Engineer: What surface does this nanobody cover on its target, a bacterial antibiotic biosynthesis monooxygenase?

The target is: MLTKAVFATLVAREGKEAEVEVFLRSAKTIIEGEPGTRTWYAVKINSREYGIFDTFDDEKGMQTHLHGRVAEALAAQAPELFSEDPIISTYDILANT

The starting binder is: QVQLQESGGGLVQAGGSLRLSCAASGRTVSILFMGWFRQAPGKEREFVAAVSWSDGGTYNADSVKGRFTISRDNAKNTVSLQMNSLKPEDTAVYYCAAVSVGISYSSIWQYWGQGTQVTVSS

Here is the predicted structure of the unmutated complex.
């Protein structure tokens, strides 16, 4: 049963859009090696804004993801890739299908 | 565990063309993307283009769209960058880079070549 979610908002620096998309597409394969991350969606909102929506069975899975390889790479690359600090919020899931 | 070697750099007049090549060796089954970055003197390194190893999708920086074409040869573990309509602003050291499933804390681009110089004269 999914109980926890994360949503991250990312704003690419001008000229970094293609590199951000490579990052997000590469992350899919790495996330497939995180069994506690149950669903993971990377979306393009517009020409410069992107989002990541993830779901988890519990707090442990969520915290493992937030300290995982993709999260660490994202944090390390953020000054180069994004014009604003990524906004990362956590949620309790009230309902899902 | 992946080694990258660039070739094809050189001096060319504005409006001309060059083709860069990058050969990967070592544990290449782990490659997810290969691509090119460039760095001009006094400037930050910038992304140029990448190609997905699984589906062949390509991604280009806006500054080179329509002029540069990245292509891959998975059988030989190589990528090429066809650079057309070159401008003096394209003068830089061009680095091949690879994204791998391997471990990196600072970047998904874990493997880098030594670079090849491209000089575009006016």
């Amino acid at each position: 049963m999914l109980t926890k979610a994360v949503f991250a908002t990312l704003v690419a620096r001008e000229g970094k859009e293609a590199e951000v998309e490579v990052f997000l597409r590469s992350a899919k394969t790495i996330i497939e090696g995180e069994p506690g991350t149950r669903t993971w969606y990377a979306v393009k909102i517009n020409s410069r804004e992107y989002g990541i929506f993830d779901t988890f069975d519990d707090e442990k899975g969520m915290q493992t993801h937030l300290h995982g390889r993709v999260a660490e790479a994202l944090a390390a690359q953020a000054p180069e890739l994004f014009s604003e600090d990524p906004i990362i919020s956590t949620y309790d899931i009230l309902a899902n299908t | 565990q992946v080694q990258l070697q660039e070739s094809g750099g050189g001096l060319v007049q504005a409006g001309g063309s060059l083709r860069l090549s990058c050969a990967a060796s070592g544990r290449t089954v782990s490659i997810l993307f290969m691509g090119w970055f460039r760095q001009a003197p006094g400037k930050e390194r910038e992304f140029v283009a990448a190609v997905s190893w699984s589906d062949g999708g390509t991604y280009n920086a806006d500054s080179v769209k329509g002029r540069f074409t990245i292509s891959r040869d998975n059988a030989k573990n190589t990528v090429s960058l066809q650079m057309n309509s070159l401008k003096p602003e394209d003068t830089a050291v061009y680095y091949c880079a690879a994204v791998s499933v391997g471990i990196s804390y600072s970047s998904i681009w874990q493997y880098w070549g030594q670079g090849t110089q491209v000089t575009v004269s006016s």

Analyst: It covers a mostly helical patch, where the target's nonpolar V22 and F23 lie among polar residues such as R25, S26, T29, E72 and Q77. Numbering is sequential along each chain, with no antibody scheme. Every structure and outcome here is a computed prediction, with no laboratory measurement behind it.

Engineer: The first round makes I103W and I108Y in CDR3. Do they raise, lower or preserve binding?

Analyst: They raise predicted binding. I103 only grazes target R69, whereas W103 rests against target F23, S26, A27, I30, V70 and A73, a largely nonpolar surface suited to a broad ring. Y108 contacts target F23 and Q77, giving up V22 and a backbone hydrogen bond to Q77, which binder S106 now bonds instead. Neither mutation is isolated, and both enter the incumbent, the best design so far.

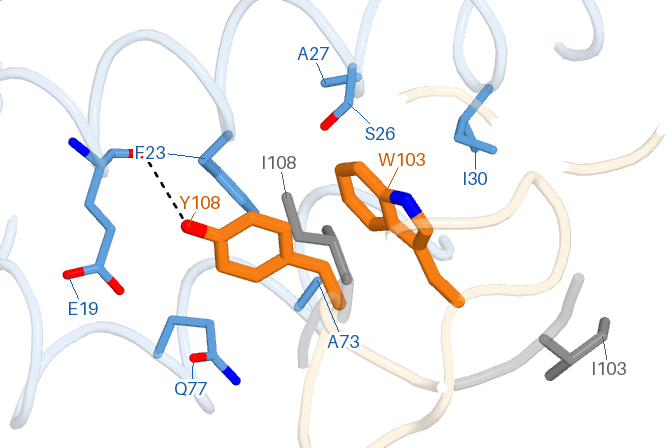
I103W and I108Y, with old side chains gray, new ones orange and target residues, including F23, I30 and Q77, blue. Each close-up shows one of several predicted models, with close polar atoms joined by dashes; the discussion ignores those that don't recur across predictions.

Engineer: Would a variant with F33L in CDR1, Y59S in CDR2 and W103Y bind less well than the incumbent?

Analyst: Yes, far less well, by prediction. In the incumbent, F33 lies against target V22, R25 and S26, and Y59 against target E21, V22 and R25. All three mutations shrink aromatic side chains and may leave gaps, but the variant cannot be placed reliably.

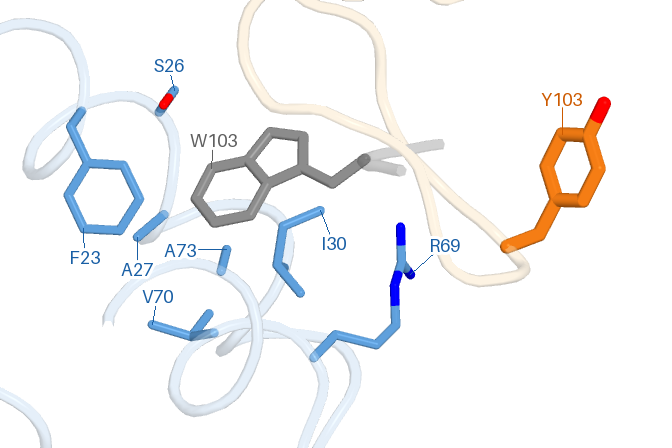
W103Y overlaid on the incumbent's pose, near target F23, I30 and V70.

Engineer: Explain what A50V in CDR2 and Y105R in CDR3 do to binding.

Analyst: They greatly impair modelled binding. A50 just brushes target V22, and Y105 skims target E72 and A76. Valine might crowd the interface, or arginine might suit its surroundings poorly, but without a dependable pose the cause stays open.

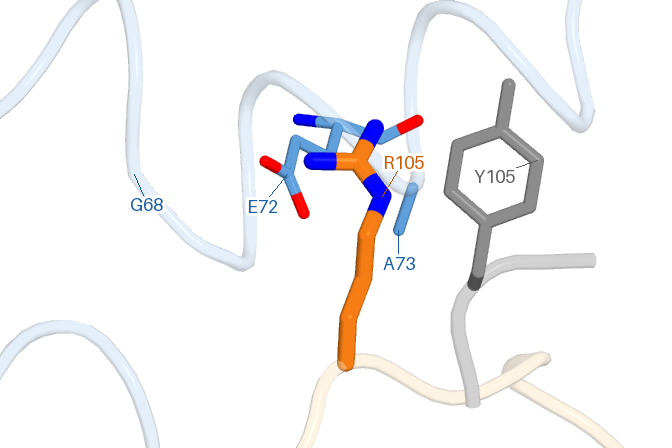
Y105R overlaid on the incumbent's pose, near target G68, E72 and A73.

Engineer: Do F33L, Y59F and Y108W together raise, lower or preserve binding?

Analyst: They lower it sharply in the prediction, leaving the pose uncertain. The binder loses the F33 ring over target V22 and the Y59 hydrogen bond to target R25, while adding bulk beside target F23 and Q77. Both variants with F33L fare badly, which makes it a suspect without isolating it.

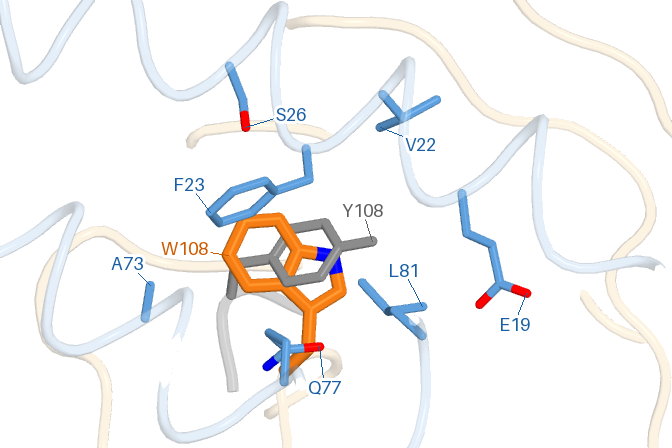
Y108W among target residues including V22, F23, Q77 and L81.

Engineer: Would L32R in CDR1, paired with Y105R, bind less well?

Analyst: Yes, it is expected to bind less well. L32 sits against target S26 and T29, but R32 scarcely reaches T29. R105 makes no lasting contact, despite the opposite charge of target E72 nearby. These flexible, charged side chains may prefer the solvent.

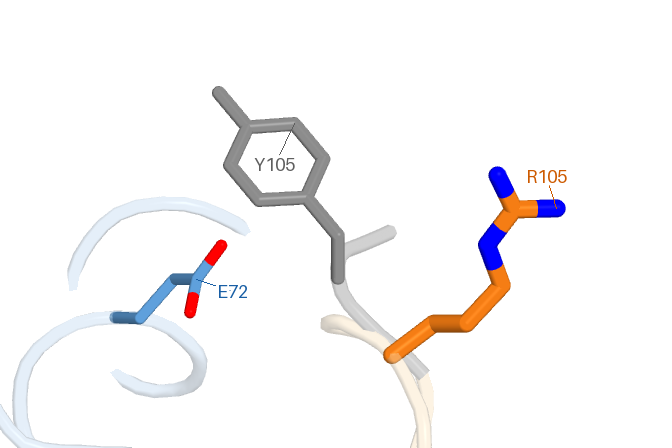
Y105R beside target E72.

Engineer: What do Y59R and Y108N do to binding?

Analyst: They severely impair predicted binding, and no trustworthy pose emerges. Arginine puts a positive charge where Y59 hydrogen-bonds to the positive target R25, and small, polar asparagine replaces the ring against target F23. Repulsion and lost packing are both plausible.

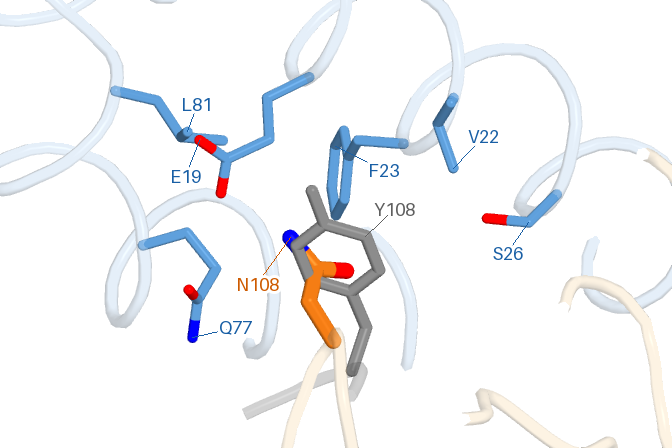
Y108N overlaid on the incumbent's pose, near target F23, Q77 and L81.

Engineer: Indicate whether Y59T, W103V and Y108D raise, lower or preserve binding.

Analyst: They lower computed binding greatly. Short side chains replace the rings covering target V22, F23 and I30, and one brings a charge toward F23. That probably strips away nonpolar contact, though the placement is too uncertain to show it.

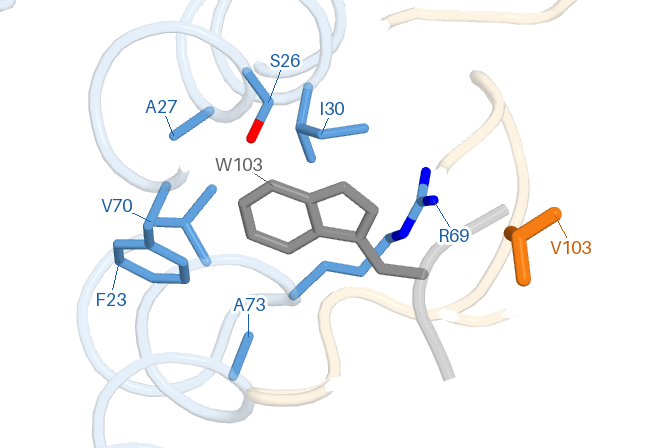
W103V overlaid on the incumbent's pose, near target F23, A27 and I30.

Engineer: Would S107D, alone in CDR3, bind less well than the incumbent?

Analyst: Yes, less well, as modelled. Serine and aspartate both touch target Q77 only lightly, so the contacts do not explain the decline. The incumbent keeps S107.

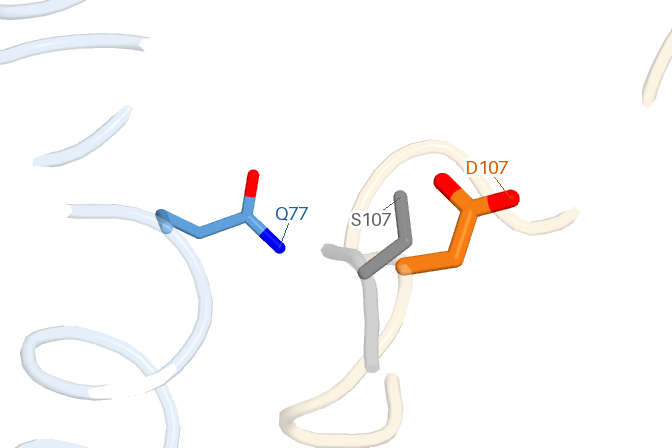
S107D beside target Q77.

Engineer: Explain what V99I in CDR3 does.

Analyst: It enhances predicted binding and joins the incumbent. V99 hardly reaches target S26, while isoleucine, one carbon larger, settles against it, probably filling a small gap. The gain comes even though the binder's framework residue F47 loses contact with target A18.

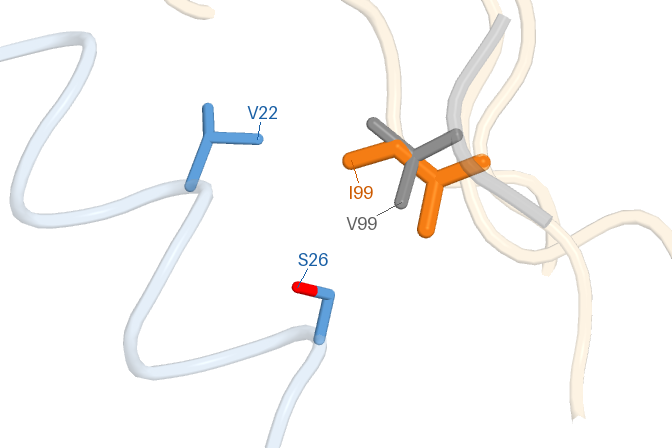
V99I beside target V22 and S26.

Engineer: Does Q110N in CDR3 raise, lower or preserve binding?

Analyst: It preserves modelled binding. Neither amide has a persistent contact with the target, so shortening the side chain seems to matter little. Q110 stays.

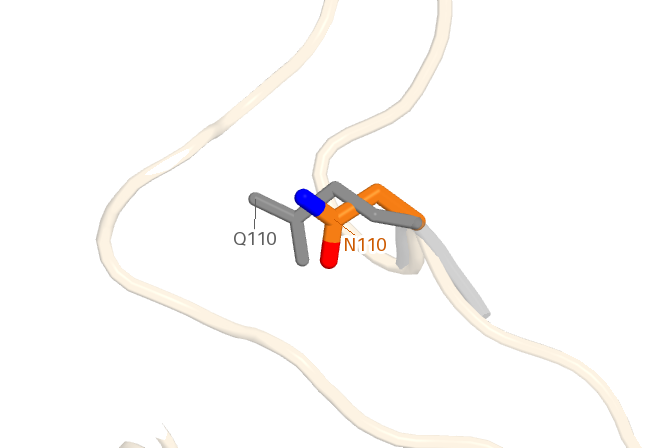
Q110N, with no target residue near enough to draw.

Engineer: Would S30D in CDR1 bind less well?

Analyst: No, it is predicted to bind about as well. Position 30 makes no regular target contact with either side chain. Binder V101 picks up contact with target T29, to no evident benefit, and the incumbent stands.

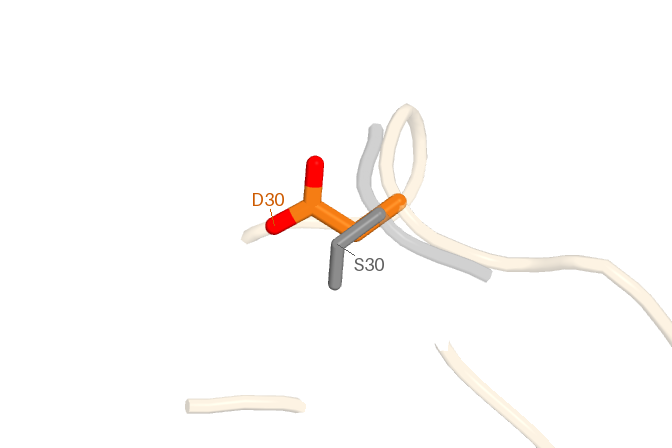
S30D, with no target residue within drawing range.

Engineer: What does Y59F do by itself?

Analyst: It leaves computed binding essentially unchanged and is not adopted. Phenylalanine still lies against target E21, V22 and R25 but lacks the hydrogen bond to R25. The ring therefore seems to matter more than the hydroxyl, and the earlier loss with F33L and Y108W probably owes more to those mutations.

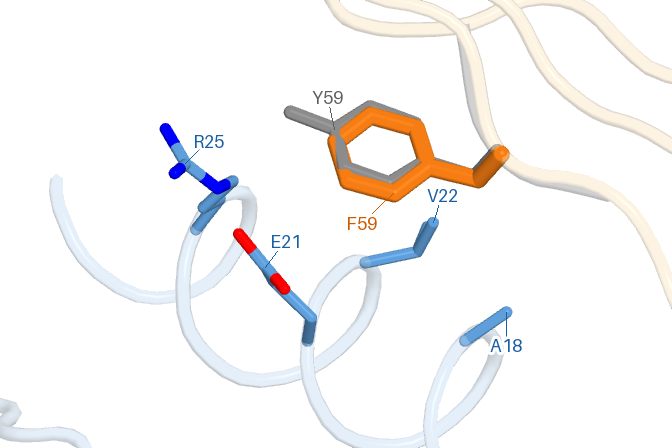
Y59F beside target A18, E21, V22 and R25.

Engineer: Indicate whether L32Q raises, lowers or preserves binding.

Analyst: It preserves it in the prediction. L32 now contacts just target T29, while glutamine also meets target S26 and hydrogen-bonds to its backbone. Binder V101 reaches T29 too. The cost of taking an amide out of water may offset these additions, and L32 remains.

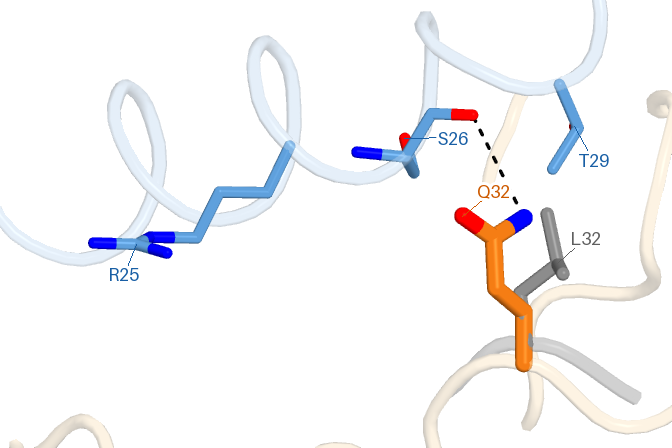
L32Q beside target R25, S26 and T29.

Engineer: Would F33N with I99L bind less well than the incumbent?

Analyst: Yes, predicted binding is far weaker, with no reliable pose. Asparagine removes the ring over target V22, R25 and S26, and leucine changes the branching against S26. Every variant lacking F33 does badly, although each carries other mutations.

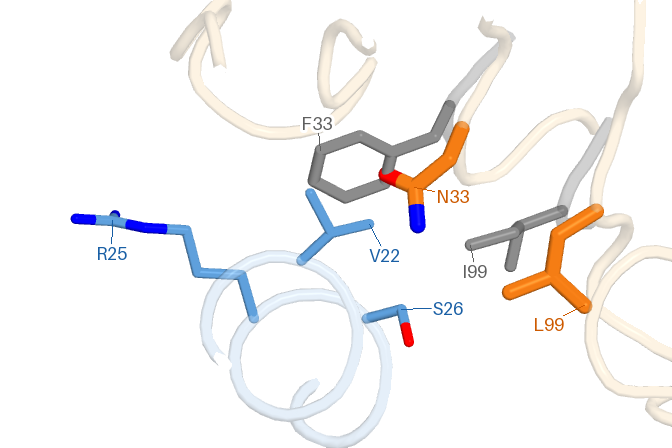
F33N and I99L beside target V22, R25 and S26.

Engineer: Explain what Y59K does to binding.

Analyst: It impairs modelled binding severely, and the binder has no convincing placement. Lysine removes the flat surface against target V22 and brings positive charge toward target R25. Since phenylalanine is tolerated, ring loss, repulsion or both are likely causes.

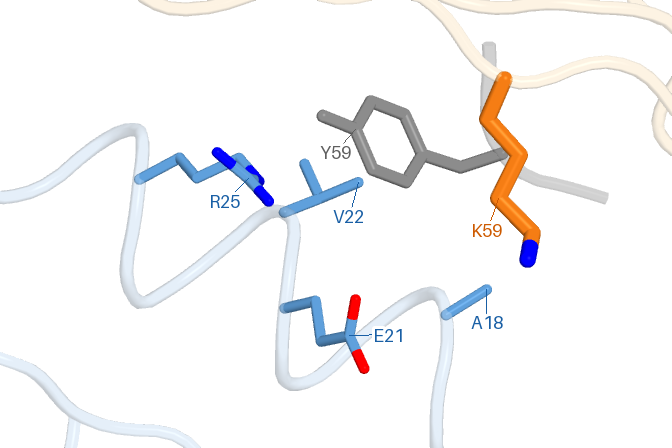
Y59K beside target A18, E21, V22 and R25.

Engineer: Do L32Y and W103R raise, lower or preserve binding?

Analyst: They lower expected binding greatly. Y32 keeps target T29 and adds S26 and a hydrogen bond to the R25 backbone, while binder F47 regains target A18. R103 retains the backbone hydrogen bond that W103 makes to target R69 in this incumbent, but loses all of the ring's packing. That loss probably outweighs the additions.

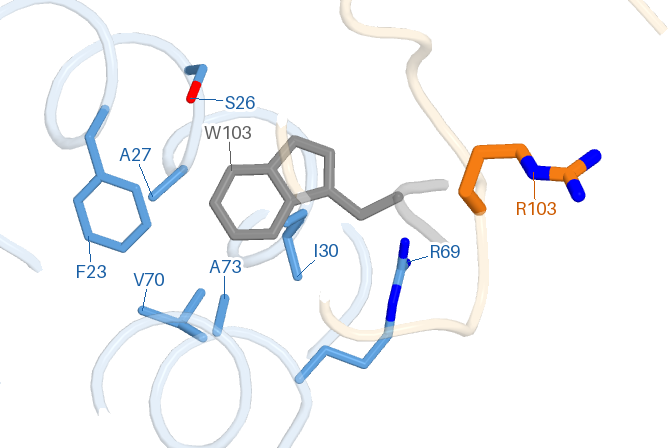
W103R among target residues including F23, I30, R69 and V70.

Engineer: Would S30D, L32I and Y105S together bind less well?

Analyst: No, the variant is predicted to bind better, and all three are kept. D30 still has no stable target contact, while I32 adds target S26 to T29. Y105 simply leans on target E72, whereas S105 also hydrogen-bonds to it and makes a backbone-to-backbone hydrogen bond with target A73. The smaller residue may let the loop approach more closely, but no single mutation can take the credit.

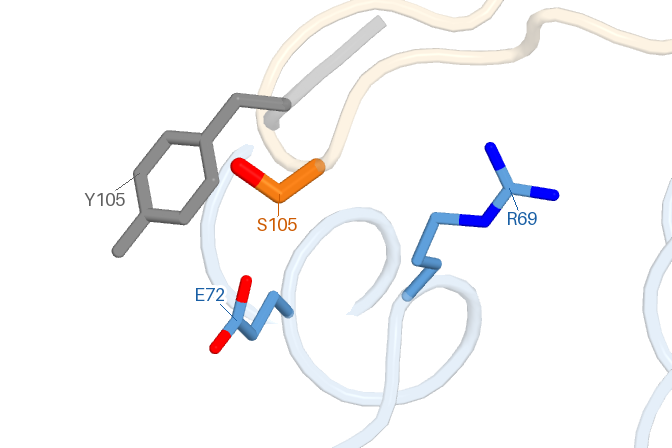
Y105S beside target R69 and E72.

Engineer: Which design is best overall?

Analyst: The one carrying S30D, L32I, V99I, I103W, Y105S and I108Y. Its predicted binding is far better than the starting binder's, and its interface is modelled with confidence.

Its sequence is: QVQLQESGGGLVQAGGSLRLSCAASGRTVDIIFMGWFRQAPGKEREFVAAVSWSDGGTYNADSVKGRFTISRDNAKNTVSLQMNSLKPEDTAVYYCAAISVGWSSSSYWQYWGQGTQVTVSS

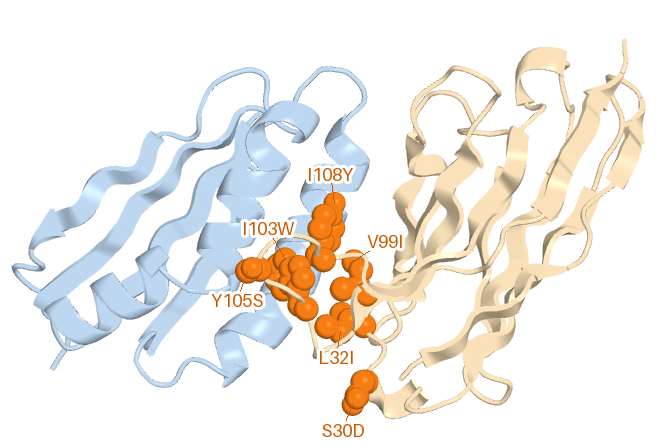
The whole final complex, with the target pale blue, the binder pale orange and side chains that differ from the start as orange spheres.

Engineer: What does this target want from a binder?

Analyst: The predictions favor aromatic rings across its helices: binder F33 and either tyrosine or phenylalanine at 59 over target V22 and R25, binder W103 against target F23, I30 and V70, and binder Y108 against target F23 and Q77. Binder F47 and W109 also make contact but are untested.

Around those rings, they favor isoleucine at binder position 99 and, as part of a combination, isoleucine at 32 and a small hydrogen-bonding serine at 105. They disfavor lysine at 59, aspartate at 107, arginines at 32 and 105 together, and combinations that swap the central rings for smaller or charged side chains. Above all, they favor keeping the nonpolar patch covered, since one hydrogen bond gained at 32 or lost at 59 changes little.